The target was a bacterial DUF4347 domain-containing protein, or possibly one domain of it, with the sequence: MILIVCTDDDSLVTIANRSIIKNPLTFGLHYQVFQELLPPLAKYENLFIIAHGAFLGDNGMPVIGDQEEDFYLNGSTLYQSIAAIIPGDYQGNVYIDACESADNTEEMLSFAETFYVYFRDKHKDSHVFGVNGCSSGLIPLPDDPKWIPVTLV

The starting design was a 68-residue minibinder: QALSFAELQLLHNRAQIILMRAYNRRVGKGLKGRVPTDSEMYEVFKDDPELMRIFLEYRERLREIQAV

All structures and binding effects described here were computed, and none was measured.

The binder's first helix lay across the site, from a target helix bearing Q80 to A84, past the aromatic F34 and F71, to the acidic E69 and D70. A binder loop reached target D58 and Y72 to N74, while the binder's third helix rested against target Q80 and A84. Each candidate was made from, and compared with, the best design so far, termed the working design. Mutations always refer to the binder.

## Candidate 1: F5Y

F5Y added a hydroxyl to a first-helix residue that only grazed target A84. The candidate was predicted to bind about as well as the working design, which was retained. Y5 remained just as peripheral, so the hydroxyl probably had little to engage.

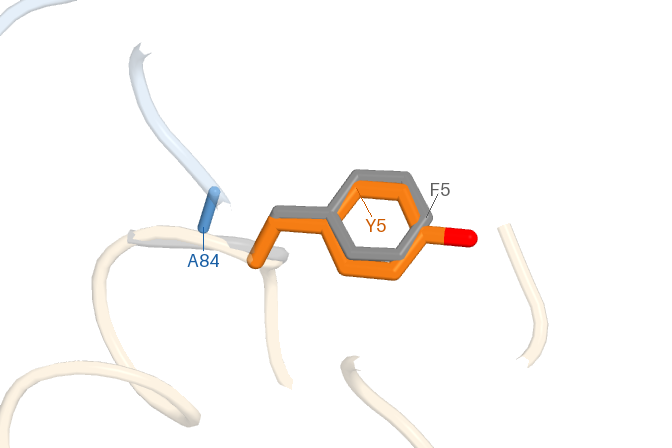
F5Y beside target A84, with the old side chain in gray, the new in orange and target residues in blue. Dashes in these pictures mark polar contacts in a single prediction; the text goes by what most predictions agree on, which may be fewer bonds.

## Candidate 2: Q9A+N13E+M20Y

These mutations all lay in the first helix. Q9 had hydrogen-bonded to the target backbone at Q80, S81, A83 and A84, N13 had bonded to target V33 and S81, and M20 had lain against target F71. The combination was predicted to make a far poorer binder. No reliable placement emerged; lost hydrogen bonds were a plausible cause, but no mutation could be singled out.

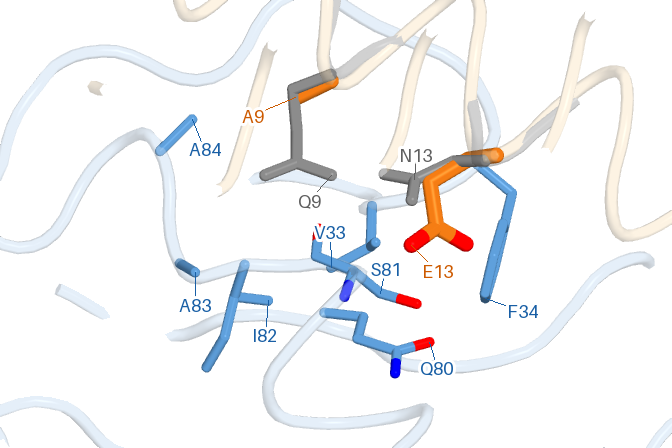
N13E and Q9A, superimposed on the earlier design's pose, with target V33, F34 and Q80 to A84.

## Candidate 3: M20Q

M20Q put an amide in place of the methionine lying against target F71. The predicted consequence for complex formation was a gain, and the mutation was carried forward. Q20 preserved the aromatic contact and added a hydrogen bond to the backbone of target Y72, the likely source of the benefit.

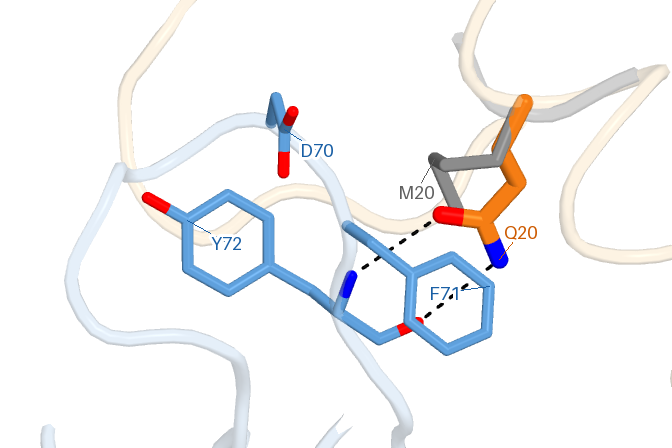
M20Q with target D70, F71 and Y72.

## Candidate 4: Q20A+R21K+V27T

Further along the first helix, Q20 had engaged target F71 and Y72, and R21 had hydrogen-bonded to target T7 and formed salt bridges with D66 and D70. V27 had no consistent partner. The computed verdict on mutating all three was a large loss of binding. The complex could not be modelled with confidence, leaving the removal of polar contacts only a possible explanation.

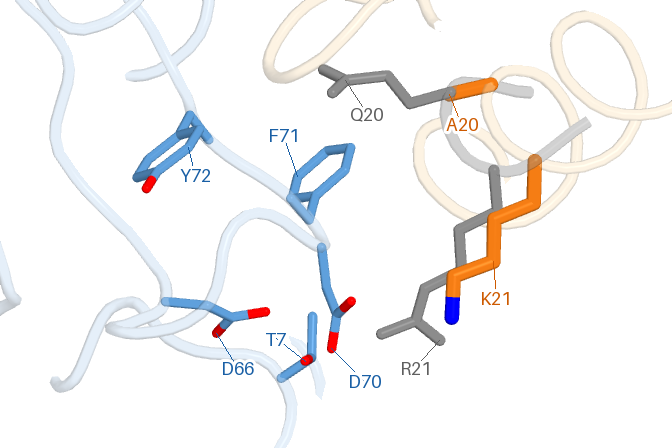
R21K and Q20A with target T7, D66, D70, F71 and Y72.

## Candidate 5: I17H

I17H replaced a first-helix isoleucine nestled against target T7, F34 and F71. The working design was expected to remain the better binder. H17 lost contact with target F34, binder R21 lost its bonds to target T7 and D66, and binder I65 left target A84. In this setting, the polar ring may have disturbed both the packing and the nearby arginine.

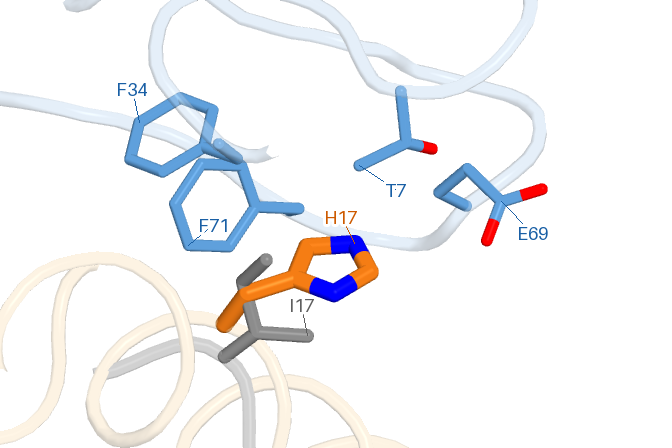
I17H with target T7, F34, E69 and F71.

## Candidate 6: L10R

L10R introduced a positive charge where the first helix met target E36 and L37. Binding was predicted to be essentially unchanged, and leucine was kept. R10 still touched target L37 but formed no salt bridge with E36, suggesting that proximity to an acid was not enough to make the charge useful.

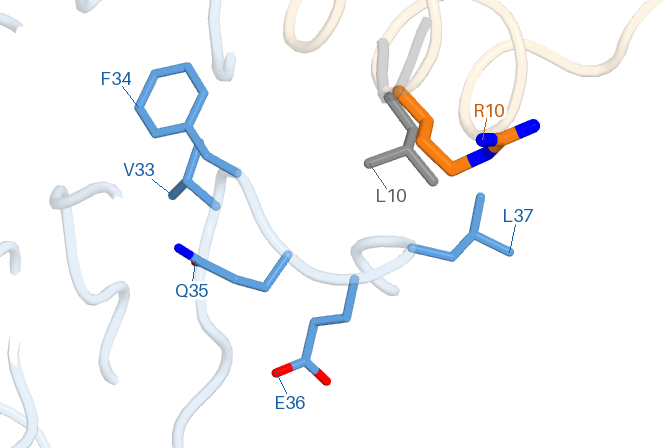
L10R with target V33 to L37.

## Candidate 7: R34H

R34H altered a loop residue that had only brushed target D58 and Y72. The modelled effect on complex formation was favorable, and the mutation entered the working design. H34 lay against target D58 and hydrogen-bonded to it, so the compact ring apparently met the carboxylate better than the long, flexible arginine had.

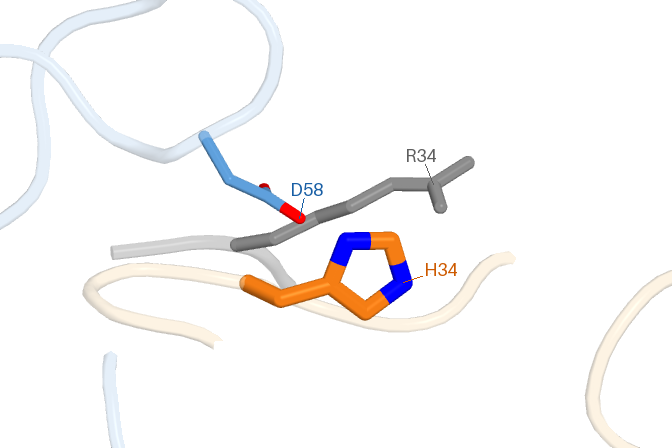
R34H with target D58.

## Candidate 8: Q9A+Q20A+I65M

Q9 had bonded to the backbone of the target helix and Q20 to that of target Y72, while I65, in the third helix, had rested on target A84. The prediction for the combined mutations was a loss of binding. The alanines gave up those bonds, and M65 merely skimmed target Q80. New interactions, including a salt bridge from binder R21 to target E69, apparently did not compensate.

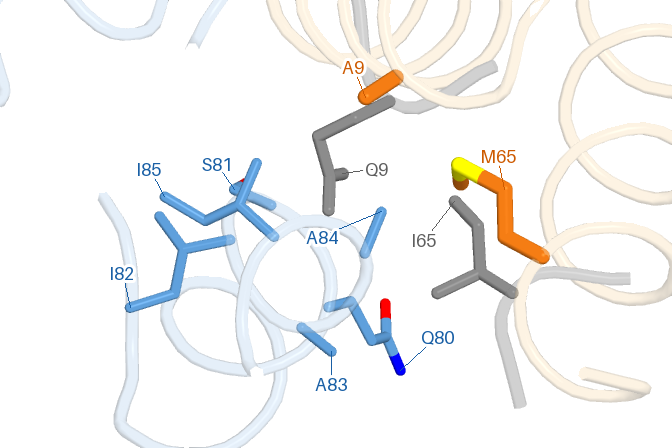
Q9A and I65M with target Q80 to I85.

## Candidate 9: I17H+R21K+L62K

I17 had contacted target T7, F34 and F71, R21 had bonded to target T7 and D66, and L62, in the third helix, had touched target Q80. With all three mutated, the candidate was predicted to outperform the working design by a wide margin, and replaced it.

H17 now retained all of isoleucine's partners. K21 lay along target E69 and F71 and formed a salt bridge with E69, while K62 stayed against target Q80. Binder A6 and H12 gained contacts with target L37 and Q80, respectively, although binder Q16 lost its hold. Since I17H alone had been unfavorable, lysine at 21 may have accommodated the histidine better than arginine did, but the contributions were not separated.

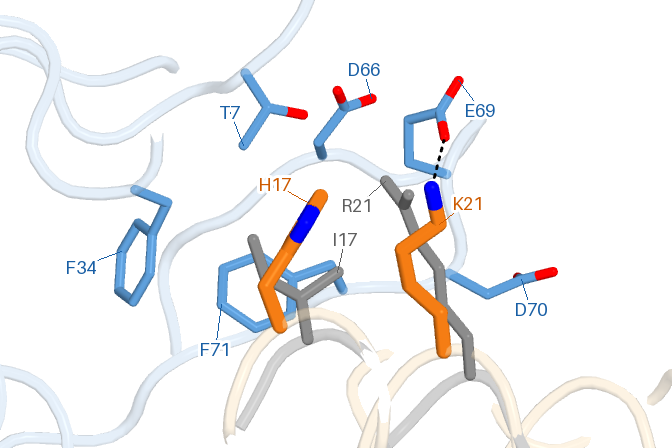
I17H and R21K with target T7, F34, D66 and E69 to F71.

## Candidate 10: Q9S+Q16M+G33L

Q9 had bonded along the target backbone from Q80 to A84. Q16, in the first helix, lay loosely near target F34 and T77, and the loop residue G33 near target G57 and D58. Together, the mutations were predicted to leave a much weaker binder. M16 settled against target F34 and T77, and L33 gained packing and a backbone hydrogen bond with target D58. S9, however, bonded only to target S81, a deficit that probably outweighed these additions.

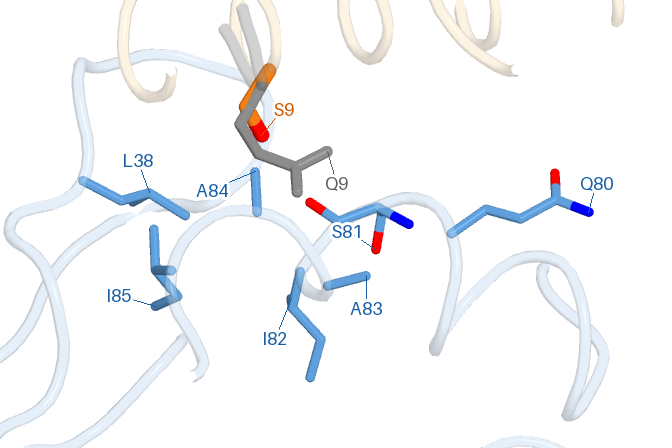
Q9S with target L38 and Q80 to I85.

## Candidate 11: Q9S+R25K+V68W

Here Q9S accompanied mutations of R25, a first-helix residue at the fringe of target E69 and D70, and the terminal V68, whose backbone bonded to target K122. The computed consequence for complex formation was a large loss. S9 scarcely reached the target helix, and neither K25 nor W68 found a stable partner. Shortening residue 9 was again a likely contributor.

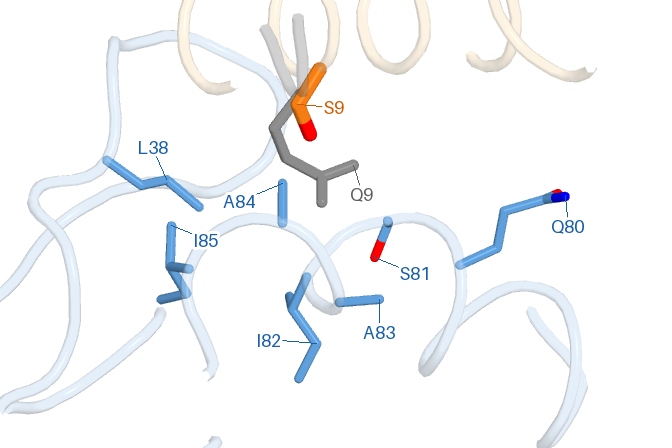
Q9S beside target Q80 to I85 and L38.

## Candidate 12: R14K+Q20M+K62L

R14, in the first helix, had only grazed target Q35, whereas Q20 had engaged target F71 and Y72, and K62 target Q80. The modelled verdict on the combination was reduced binding. K14 stayed marginal and L62 kept its predecessor's contact, but binder H12 left target Q80. M20 touched target F71 and T77 without bonding to Y72, a plausible cost given the earlier benefit of M20Q alone.

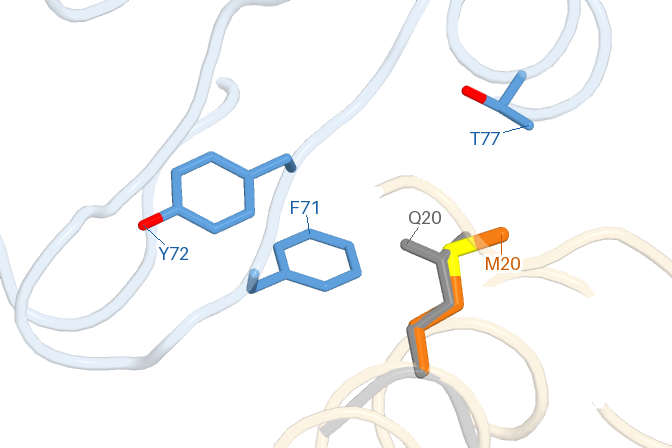
Q20M with target F71, Y72 and T77.

## Candidate 13: H34R

H34R restored arginine where histidine had packed against and hydrogen-bonded to target D58. The working design was predicted to remain by far the better binder. R34 did form a salt bridge with target D58, but the packing disappeared, suggesting that close fit mattered more here than complementary charge.

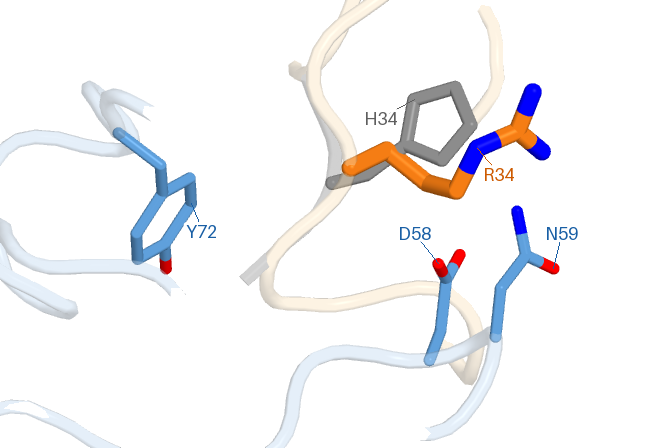
H34R with target D58, N59 and Y72.

## Candidate 14: Q9A

Q9A alone removed the amide that bonded to the target backbone from Q80 to A84. It was predicted to produce a far poorer binder than the working design. A9 made only glancing contact with target S81 and A84, and binder Q20 lost its bond to target Y72. Glutamine at 9 therefore seemed to steady the helix well beyond its own position.

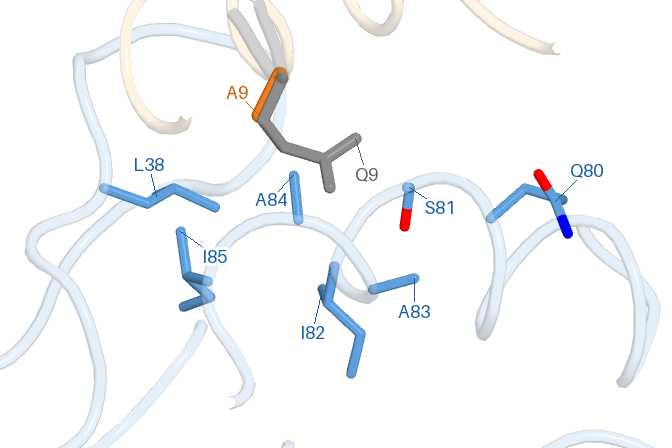
Q9A with target L38 and Q80 to I85.

## Candidate 15: Q16W

Q16W enlarged a residue loosely surrounded by target F34, F71, L73, T77 and S81. The expected effect on complex formation was a loss. W16 packed against target F34, F71 and T77, while binder K21 lost its packing with target E69. The contacts did not clearly explain the result, although the bulky ring may have shifted the helix.

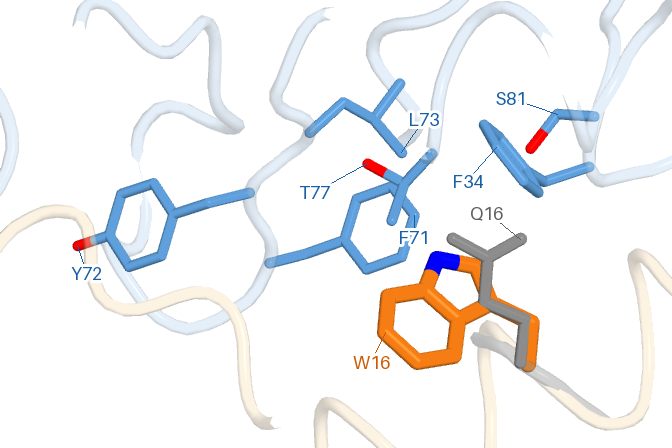
Q16W with target F34, F71 to L73, T77 and S81.

## Candidate 16: N13Y

N13Y replaced the small amide that bridged the backbones of target V33 and S81, beside F34. The prediction was a severe loss of binding. No dependable arrangement of the complex was obtained; tyrosine was presumably too large for the space and unable to reproduce the bridge.

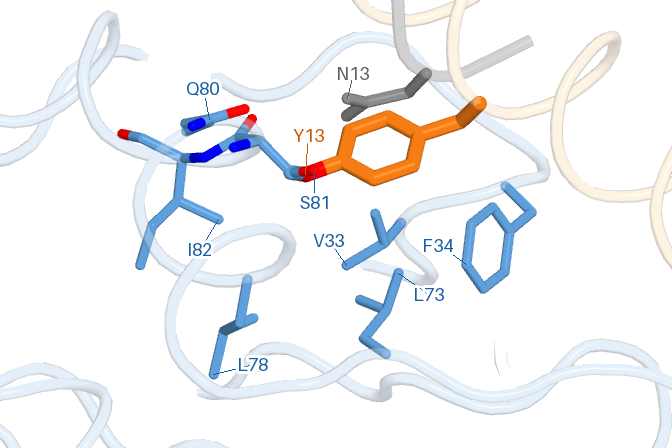
N13Y with target V33, F34, L73, L78 and Q80 to I82.

## Candidate 17: H34N

H34N substituted a smaller polar group for the ring bonded to target D58. The working design was expected to bind better than this candidate. N34 only brushed target D58 and Y72, implying that hydrogen-bonding capacity was insufficient without histidine's reach or shape.

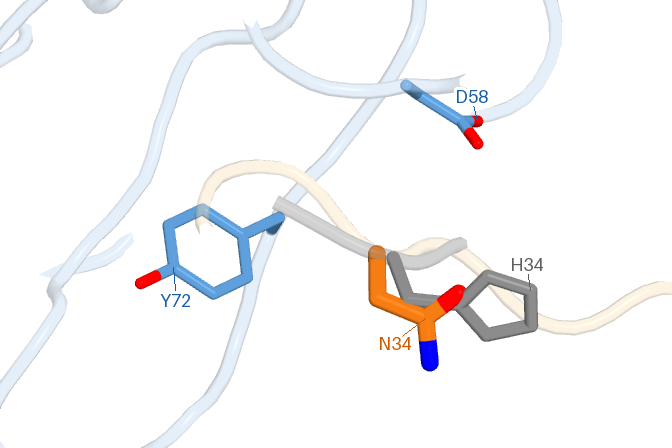
H34N with target D58 and Y72.

## Candidate 18: Q9S

Q9S, now in isolation, shortened the side chain that engaged target Q80 to A84. It was predicted to leave the binder much weaker. S9 bonded only to the backbone of target S81, and binder A6 lost contact with target L37. A short hydroxyl side chain apparently could not replace glutamine's extended amide.

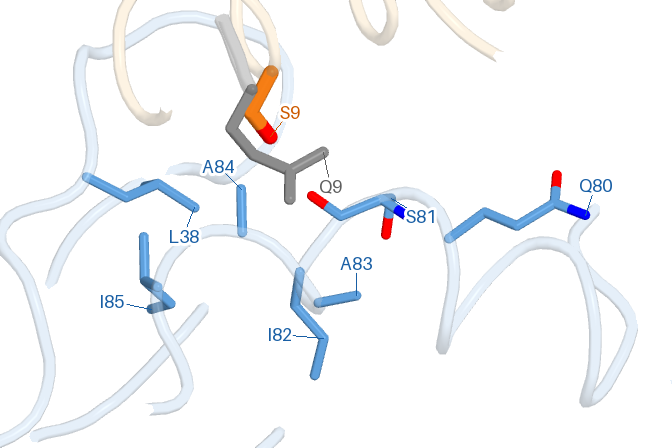
Q9S alongside target L38 and Q80 to I85.

## The resulting design and the target's preferences

The best design was candidate 9, which carried I17H+M20Q+R21K+R34H+L62K relative to the start. It was predicted to bind far better than the starting design, through a confidently modelled interface.

Its sequence was: QALSFAELQLLHNRAQHILQKAYNRRVGKGLKGHVPTDSEMYEVFKDDPELMRIFLEYRERKREIQAV

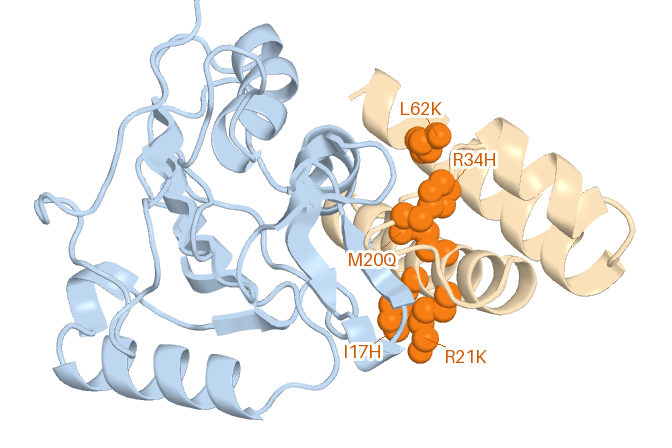
The whole final complex, with the target in pale blue, the binder in pale orange and side chains differing from the start as orange spheres.

The predictions favored a helix presenting amides of suitable length to the target's backbone: glutamine at 9 for target Q80 to A84, asparagine at 13 between target V33 and S81, and glutamine at 20 for target Y72. In the loop, they favored histidine at 34 against target D58 over either arginine or asparagine. Histidine at 17, against target F34 and F71, was favored only in combination with lysines at 21 and 62, beside target E69 and Q80, respectively. Binder positions 5 and 10 tolerated tyrosine and arginine, respectively, without benefit.

The predictions argued against shortening residue 9 or placing large aromatic side chains at 13 or 16. Extra packing or a new salt bridge did not by itself ensure better predicted binding, which appeared to depend most on polar side chains that fitted closely and reached their hydrogen-bonding partners.